User: How does an antibody hold a surface where exposed aromatic rings sit among charges of both signs? The target is an acylphosphatase from unclassified Elusimicrobiota, and the binder is an Fv.

Target sequence: MRLSFRISGRVQGVGYRWFVKEAAAKHAVAGWVRNALDGAVEGEAQGGVPALDSFLKEIKSGHPWAEVQEAETQEMLDSQTAEKDFHIKPTA

Starting binder: VH: EVQLVESGGGLVQPGGSLRLSCAASGFTSKIQITHWVRQAPGKGLEWVARINTYFGSINYADSVKGRFTISADTSKNTAYLQMNSLRAEDTAVYYCARSTPLISYYPLEYWGQGTLVTVSS VL: DIQMTQSPSSLSASVGDRVTITCRASQDVDGDLAWYQQKPGKAPKLLIYSADNLESGVPSRFSGSGSGTDFTLTISSLQPEDFATYYCQQAFDLPVTFGQGTKVEIK

Structure prediction before any mutation:
Amino acid sequence: MRLSFRISGRVQGVGYRWFVKEAAAKHAVAGWVRNALDGAVEGEAQGGVPALDSFLKEIKSGHPWAEVQEAETQEMLDSQTAEKDFHIKPTA
Amino acid sequence: EVQLVESGGGLVQPGGSLRLSCAASGFTSKIQITHWVRQAPGKGLEWVARINTYFGSINYADSVKGRFTISADTSKNTAYLQMNSLRAEDTAVYYCARSTPLISYYPLEYWGQGTLVTVSS
Amino acid sequence: DIQMTQSPSSLSASVGDRVTITCRASQDVDGDLAWYQQKPGKAPKLLIYSADNLESGVPSRFSGSGSGTDFTLTISSLQPEDFATYYCQQAFDLPVTFGQGTKVEIK
Repeated sequence: MRLSFRISGRVQGVGYRWFVKEAAAKHAVAGWVRNALDGAVEGEAQGGVPALDSFLKEIKSGHPWAEVQEAETQEMLDSQTAEKDFHIKPTA
Repeated sequence: EVQLVESGGGLVQPGGSLRLSCAASGFTSKIQITHWVRQAPGKGLEWVARINTYFGSINYADSVKGRFTISADTSKNTAYLQMNSLRAEDTAVYYCARSTPLISYYPLEYWGQGTLVTVSS
Repeated sequence: DIQMTQSPSSLSASVGDRVTITCRASQDVDGDLAWYQQKPGKAPKLLIYSADNLESGVPSRFSGSGSGTDFTLTISSLQPEDFATYYCQQAFDLPVTFGQGTKVEIK
């Protein structure tokens, strides 16, 4: 399963992208994350349904300095592009 | 109130081993990321290793992979660097460092005063 | 690995001079760039984080700028206590990498 996600709130400038990357590694989730120009954090995550659920729960509430106000997710059609790891992309 | 204290440095022969400690106090976050950074005499800073005790992730510089092992005892708020198969080029002051905000390598806001490791015949 | 290249490697300056040090990353690091000051026999001290944010307790004569690959540390009016070695550091990706350092000496 592959999801797009978008996290709004006070989520930039607090090390949140690294938190997301570390959480993805912990839960065996592949994909990417980046800062968005409007202040949100966005990305795509791929893995088994239980792994994705655990990953999303952790990034919504586990960061001690981020203030997540809203987390939006959408299921994506299966892509042939599957990252082996989870990585941070430059802001776009 | 925040403090990092390194210990365990000394003189050791090539091929020998040494264990460094980084004792931390005054940190309150459940997420703790400790780095080791070394500086050879008259040289620049070189990142060595890091451990994230919340996620259990560990990374090493290529120059030390397979020879050094980073670990932590969270009950003692202490990180360790086990250094094996030491070489002359490992001679350096070894600093431990931590960041705030707590889960970023960036920036390294807190540094210990360093402990000297000398690898010499 | 992301290589960080500082320029110059050393410089001589007088008290009151404006000093500019540059740091170039081999690839885009966003604004994930820090500057450190180190005096002989001491641990490095964080000056600037996120490219342009001044760490608490650091004098306002220090400033940082840049994004992507090109970054600058500026000391607007050099003071006697500013003679030190300065390092840039990226934390966009592992391994963490530092520039080779810039030594600022009295003229």

Advisor: It has to cover the rings while leaving each charge either a partner or access to water. None of these binders has been made or assayed; structures and outcomes alike are predictions. Numbering is sequential along each chain, and binder residues are labelled heavy or light.

User: The first trial changes heavy lysine 30 to isoleucine, arginine 50 to lysine and tyrosine 105 to glutamine. Could that cost the binder some grip?

Advisor: Yes, the predicted grip loosens, so the start remains the parent sequence, the best design so far. Heavy Lys50 keeps the salt bridge to target Glu22, and heavy position 30 loses only a glancing contact. Heavy Gln105 still meets target Trp18 but drops a hydrogen bond to Glu22. Losing the aromatic ring may matter, though no mutation is isolated.

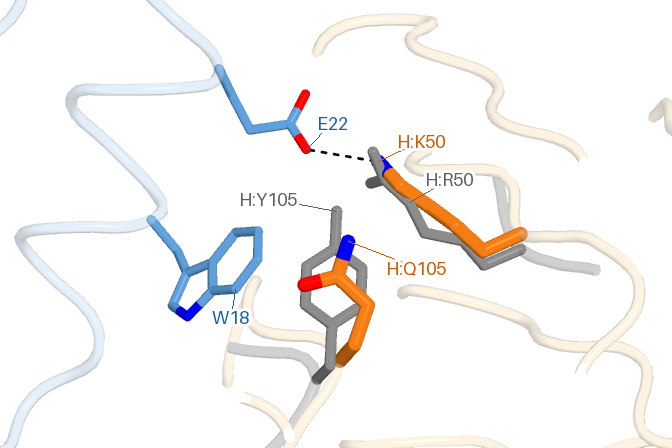
Heavy tyrosine 105 to glutamine and arginine 50 to lysine, with old side chains gray, new ones orange, and target Trp18 and Glu22 blue. In every panel, a dashed line is a polar contact in that particular model; the discussion ignores those that don't recur across predictions.

User: Following heavy phenylalanine 55 to isoleucine, light phenylalanine 92 to valine and light leucine 94 to valine, how does the binder compare?

Advisor: It is predicted to bind far worse, and the parent sequence stays. Heavy Phe55 lies against target Phe19, Glu22, Ala23, Lys26 and Glu58, light Phe92 against target Ile88, Lys89 and Pro90, and light Leu94 against target Trp18. Smaller side chains probably cover these patches poorly, but the variant cannot be placed reliably.

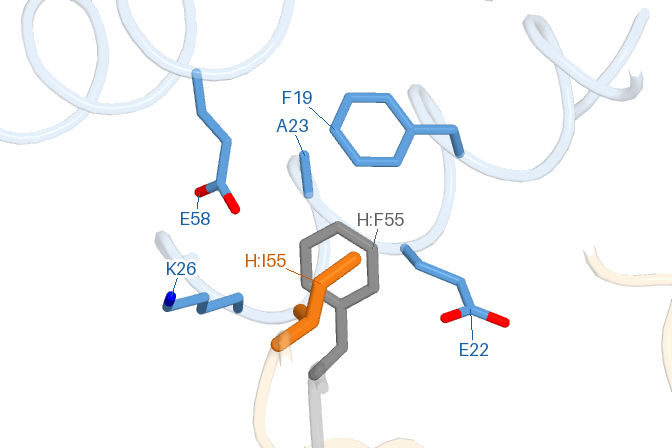
Heavy phenylalanine 55 to isoleucine, near target Phe19, Glu22 and Lys26.

User: Would it bind better or worse after heavy serine 29 to aspartate and leucine 102 to arginine?

Advisor: Better, by prediction, and both mutations enter the parent sequence. Heavy Asp29 in CDR-H1 rests against target Trp65, where serine has no stable contact. Heavy Arg102 in CDR-H3 meets that ring as leucine does. Arginine can stack its charge over an aromatic face, but either mutation could supply the gain.

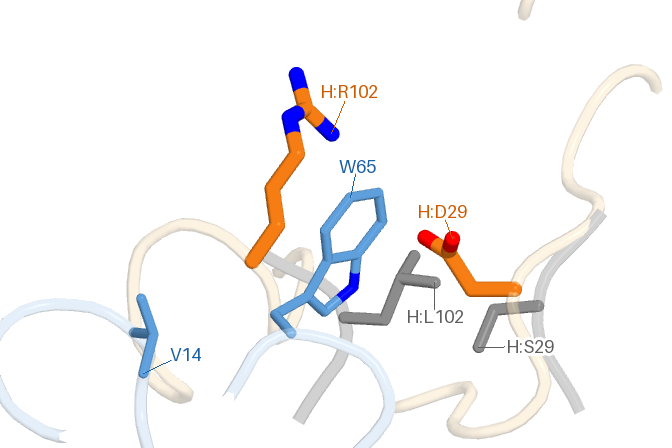
Heavy leucine 102 to arginine and serine 29 to aspartate by target Val14 and Trp65, with the old binder overlaid on the new pose.

User: Does binding get worse or better with light aspartate 30 to tryptophan?

Advisor: Far worse, the prediction says, so aspartate stays. In CDR-L1 it forms a salt bridge with target Arg17 and hydrogen bonds with target Thr91, including its backbone. A bulky neutral ring presumably cannot replace that network, although there is no trustworthy pose to inspect.

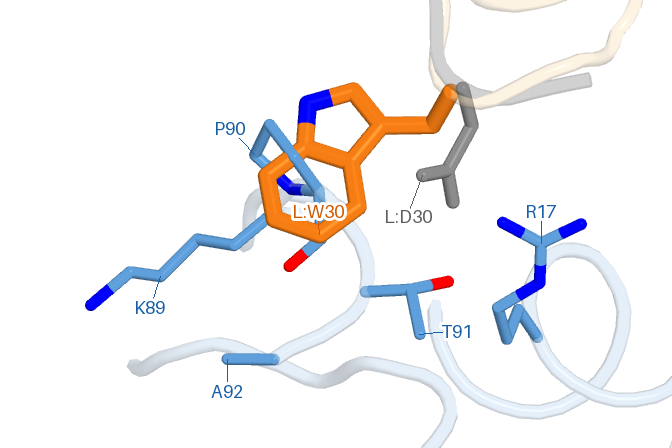
Light aspartate 30 to tryptophan, overlaid on the earlier pose near target Arg17, Pro90 and Thr91.

User: Could heavy proline 107 to leucine weaken the hold?

Advisor: No, the modelled hold tightens, and leucine joins the parent sequence. Neither residue steadily touches the target. Elsewhere, heavy Ser104, light Asp32 and the backbone of light Phe92 gain contacts with target Trp18, while light Leu94 leaves it and heavy Phe55 leaves target Glu58. Removing proline's backbone constraint may let CDR-H3 settle differently.

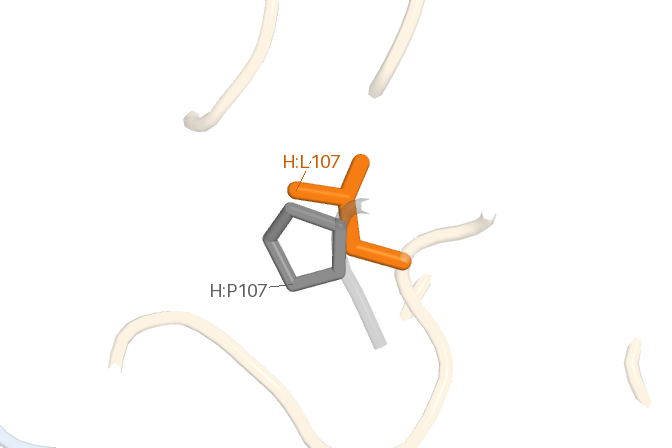
Heavy proline 107 to leucine, with no target residue near enough to draw.

User: After light aspartate 30 to asparagine, how does binding compare with the parent sequence?

Advisor: It is computed to be far worse, and the mutation is dropped. Asparagine keeps the hydrogen bonds to target Thr91, but the salt bridges from light positions 30 and 32 to target Arg17 vanish, as does the bond from light Phe92 to target Trp18. Since the shape hardly changes, negative charge appears to be what matters.

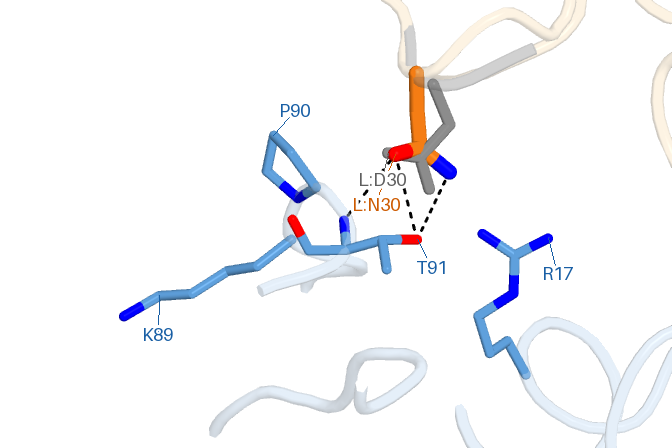
Light aspartate 30 to asparagine, beside target Arg17, Pro90 and Thr91.

User: Would heavy aspartate 29 to arginine with tyrosine 105 to leucine bind better or worse?

Advisor: Much worse, as modelled, so neither is kept. Heavy Arg29 still touches target Trp65. Heavy Tyr105 now spans target Trp18, Phe19 and Glu22, whereas leucine misses Phe19. A flat ring may fill that space better, though the charge reversal could also contribute.

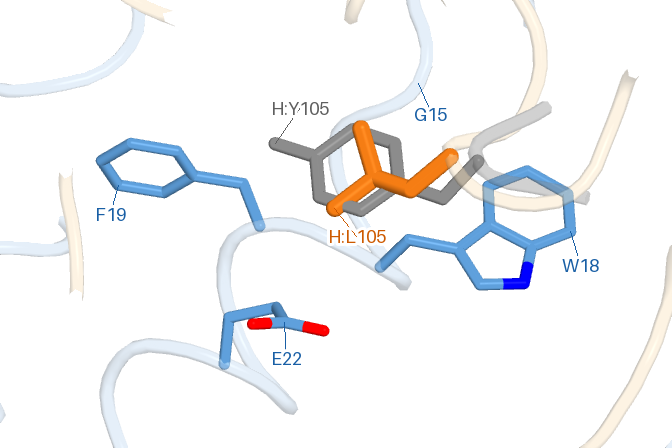
Heavy tyrosine 105 to leucine, among target Trp18, Phe19 and Glu22.

User: Is binding worse or better with heavy phenylalanine 55 to histidine, heavy serine 57 to arginine and light aspartate 93 to glutamate?

Advisor: Far worse is the prediction, and the parent sequence stands. Heavy His55 loses target Ala23 and Lys26. Heavy Arg57 trades a hydrogen bond to target Glu22 for packing there and on Ala25. Light Glu93 loses the salt bridge to target Lys21 despite keeping its charge, which suggests that length matters. Any of these could be responsible.

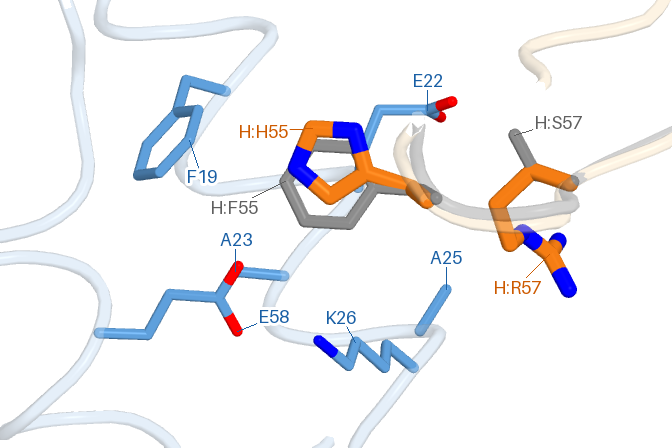
Heavy phenylalanine 55 to histidine and serine 57 to arginine, near target Phe19, Glu22, Ala25 and Lys26.

User: Could heavy asparagine 52 to aspartate cost some grip?

Advisor: No, the predicted grip stays about the same, and the parent sequence keeps asparagine. It only grazes target Glu22, and aspartate puts a like charge nearby. Repulsion would be reasonable to expect; perhaps heavy Arg50 offsets it.

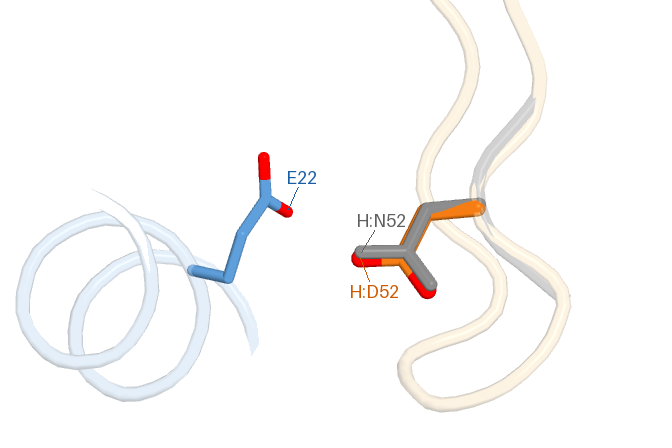
Heavy asparagine 52 to aspartate, beside target Glu22.

User: Following heavy aspartate 29 to serine and glutamate 109 to lysine, how does the binder compare?

Advisor: It is expected to bind comparably, and neither mutation is adopted. Heavy Ser29 merely brushes target Trp65, and heavy position 109 makes no lasting contact either way. The aspartate's packing may be worth little, unless the two mutations cancel.

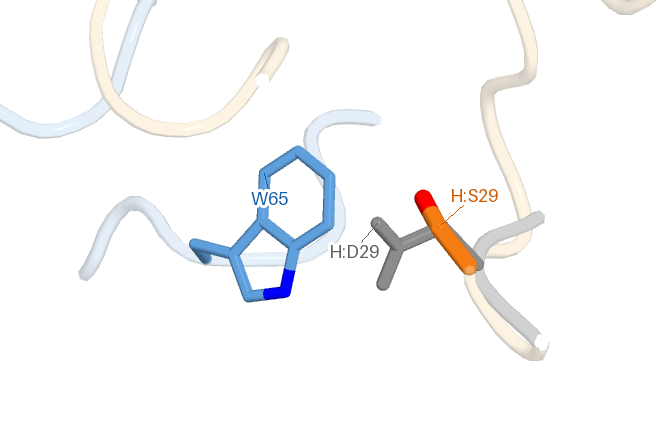
Heavy aspartate 29 to serine, beside target Trp65.

User: Would it bind better or worse after heavy tyrosine 54 to phenylalanine and tyrosine 105 to leucine?

Advisor: Far worse, by prediction, leaving the parent sequence unchanged. Heavy position 54 only skims the target with either ring, while heavy Leu105 again loses target Phe19. Two trials now cast suspicion on that leucine, though neither tests it alone.

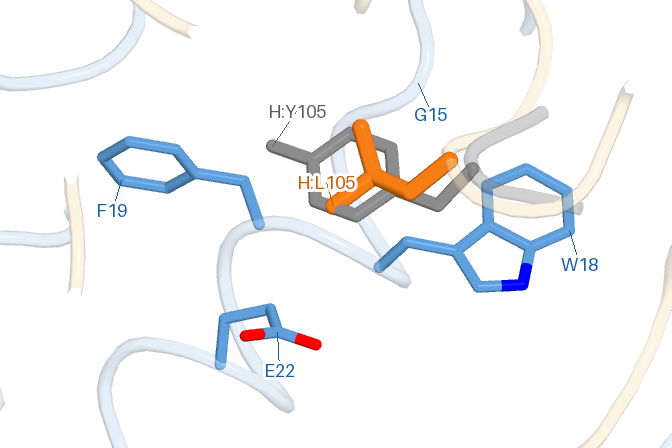
Heavy tyrosine 105 to leucine, with target Gly15, Trp18, Phe19 and Glu22.

User: Does binding get worse or better with heavy serine 99 to alanine, isoleucine 103 to valine and tyrosine 105 to phenylalanine?

Advisor: Better, as computed, and all three join the parent sequence. Heavy Phe105 keeps target Trp18, Phe19 and Glu22, so the hydroxyl seems dispensable. Heavy Val103 adds a faint touch on target Val14, and heavy Ala99 has no steady contact. Heavy Asn52 and Tyr54 gain packing on target Glu22 and Phe19, respectively. The credit belongs to the set.

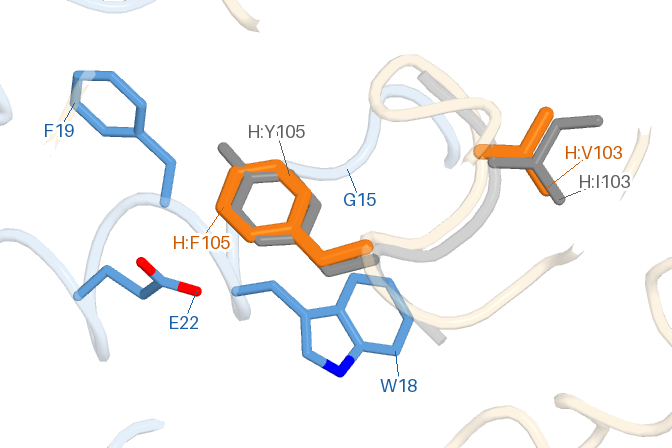
Heavy tyrosine 105 to phenylalanine and isoleucine 103 to valine, near target Gly15, Trp18, Phe19 and Glu22.

User: Could light aspartate 28 to serine and aspartate 93 to proline loosen the grip?

Advisor: Yes, the predicted grip loosens sharply, so both aspartates stay. Light Asp28 lies against target Pro90, and light Asp93 pairs with target Lys21. Proline removes that pairing charge and might distort CDR-L3, but the variant's placement is too uncertain to tell.

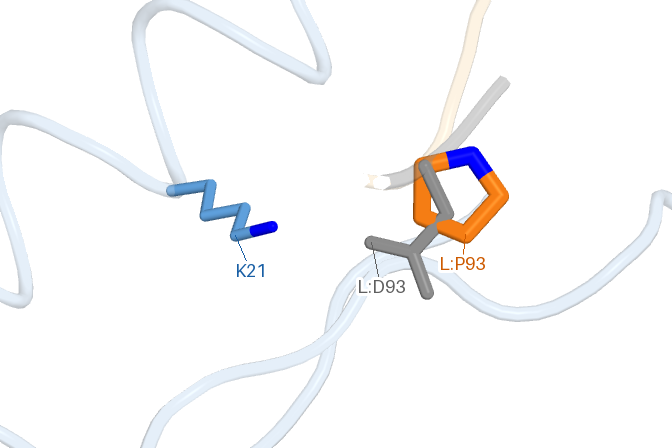
Light aspartate 93 to proline, overlaid on the earlier pose beside target Lys21.

User: How does the binder compare after heavy proline 101 to arginine, heavy valine 103 to isoleucine and light alanine 91 to asparagine?

Advisor: Modelled binding is far worse, and none is kept. The mutated residues' own contacts change too little to explain it. Heavy Arg101 still meets target Trp65, but heavy Asp29 and Ile31 lose that ring, so proline may help arrange the loops around it.

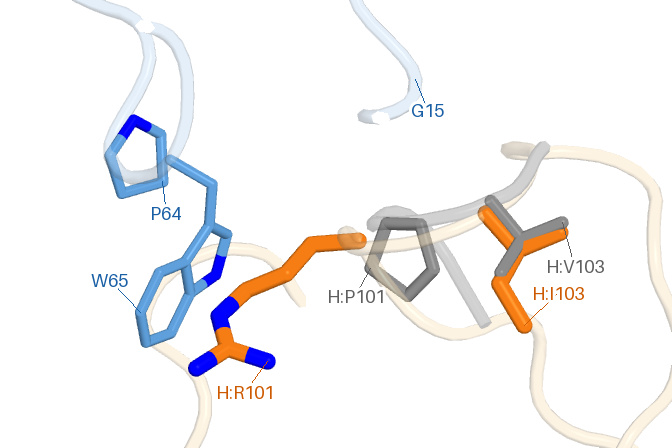
Heavy proline 101 to arginine and valine 103 to isoleucine, near target Gly15, Pro64 and Trp65.

User: Would heavy proline 101 to threonine with arginine 102 to glutamate bind better or worse?

Advisor: Worse, the prediction suggests, and the parent sequence holds. Heavy Thr101 swaps packing on target Trp65 for a hydrogen bond. Heavy Glu102 still touches that ring but lacks the backbone hydrogen bond that arginine now makes with target Gly15. Heavy Asp29 and Ile31 again leave the ring, and the new bond apparently cannot compensate.

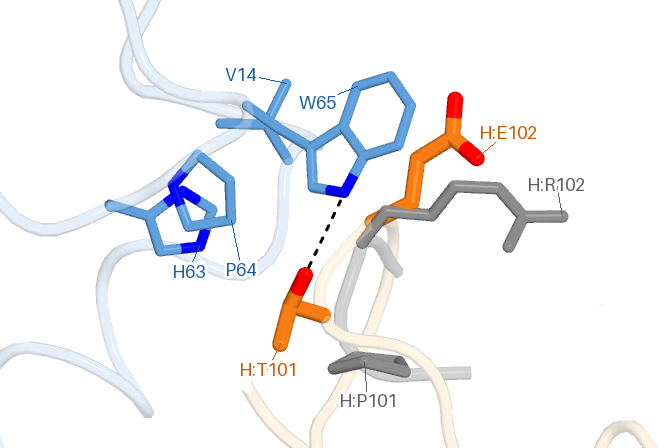
Heavy arginine 102 to glutamate and proline 101 to threonine, near target Val14, Pro64 and Trp65.

User: Is binding worse or better with heavy arginine 102 to tryptophan, valine 103 to serine and serine 104 to tryptophan?

Advisor: It is expected to be much worse, so none carries forward. Heavy Trp102 and Trp104 reach only target Trp65 and Trp18, respectively, which are already contacted. The backbone bond to target Gly15 disappears, heavy Ser103 retains only a faint touch, and heavy Ile31 leaves target Trp65. The large rings may crowd CDR-H3.

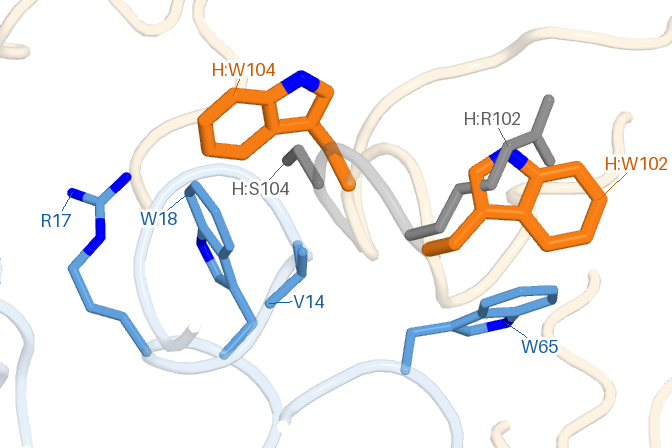
Heavy arginine 102 and serine 104, each to tryptophan, near target Val14, Arg17, Trp18 and Trp65.

User: Could heavy arginine 50 to lysine and phenylalanine 105 to valine cost some grip?

Advisor: Yes, a great deal by prediction, and the parent sequence stays. Heavy Lys50 preserves the salt bridge to target Glu22, but heavy Val105 loses target Phe19 and Glu22, keeping only Trp18. Valine is probably too short, though lysine appears in two unfavorable trials and cannot be cleared.

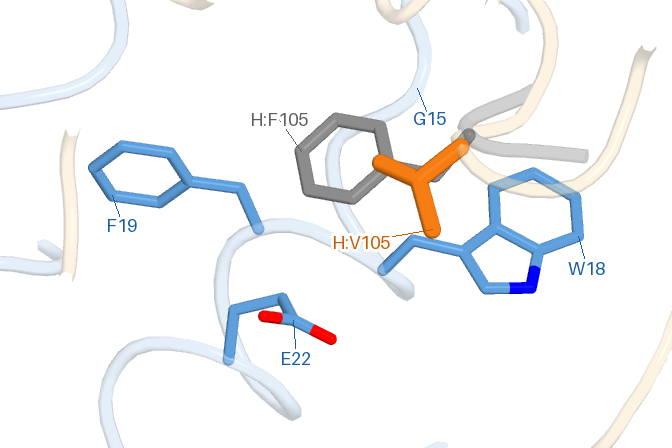
Heavy phenylalanine 105 to valine, among target Trp18, Phe19 and Glu22.

User: Following heavy tyrosine 54 to arginine, heavy serine 104 to isoleucine and light phenylalanine 92 to alanine, how does binding compare?

Advisor: It is predicted to be far worse, and the mutations are discarded. In the parent sequence, heavy Tyr54 meets target Phe19, heavy Ser104 meets target Trp18, and light Phe92 covers target Ile88 through Pro90. No dependable pose emerges, as in the other trial that shrinks light Phe92, so that ring may be an anchor.

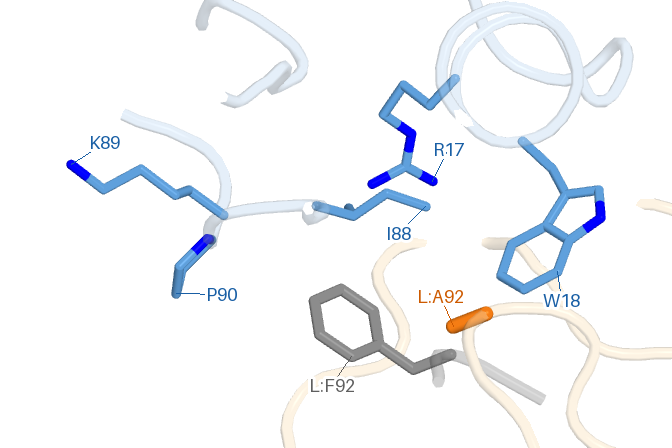
Light phenylalanine 92 to alanine, near target Trp18, Ile88, Lys89 and Pro90.

User: Which design is best overall?

Advisor: The one carrying heavy Asp29, Ala99, Arg102, Val103, Phe105 and Leu107, with the light chain unchanged. It is predicted to bind far better than the start.

Final binder: VH: EVQLVESGGGLVQPGGSLRLSCAASGFTDKIQITHWVRQAPGKGLEWVARINTYFGSINYADSVKGRFTISADTSKNTAYLQMNSLRAEDTAVYYCARATPRVSFYLLEYWGQGTLVTVSS VL: DIQMTQSPSSLSASVGDRVTITCRASQDVDGDLAWYQQKPGKAPKLLIYSADNLESGVPSRFSGSGSGTDFTLTISSLQPEDFATYYCQQAFDLPVTFGQGTKVEIK

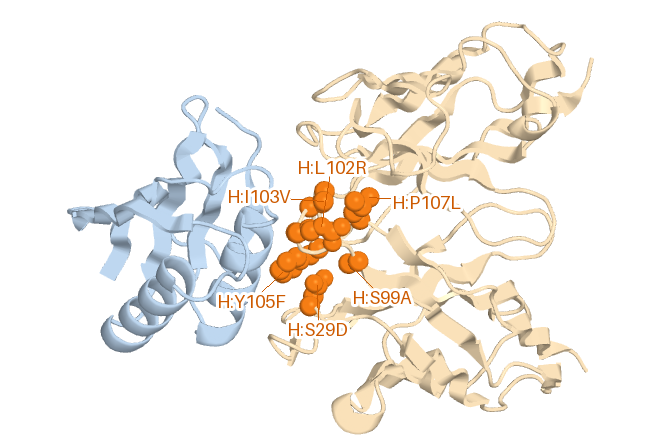
The whole final complex, target pale blue and binder pale orange, with side chains that differ from the start as orange spheres.

User: What does this target want from a binder?

Advisor: The predictions favor light-chain aspartates facing the target's positive charges: light Asp30 and Asp32 at target Arg17, and light Asp93 at target Lys21. Light Asp30 has the clearest support, since even asparagine fares badly. Target Glu22 takes heavy Arg50, with hydrogen bonds from heavy Asn52 and Ser57.

They also favor aromatic rings at heavy 55 and 105 against the target helix bearing Trp18 and Phe19, and at light 92 over target Ile88 through Pro90. Heavy Ile31, Pro101 and Arg102 gather around target Trp65. These preferences rest on contacts and combined mutations, whereas heavy Leu107 improves predicted binding by itself, with no steady target contact.

The changes to avoid, on these predictions, are neutralizing light Asp30, replacing light Asp93, shrinking those aromatic side chains, giving up heavy Pro101 and loading CDR-H3 with tryptophans.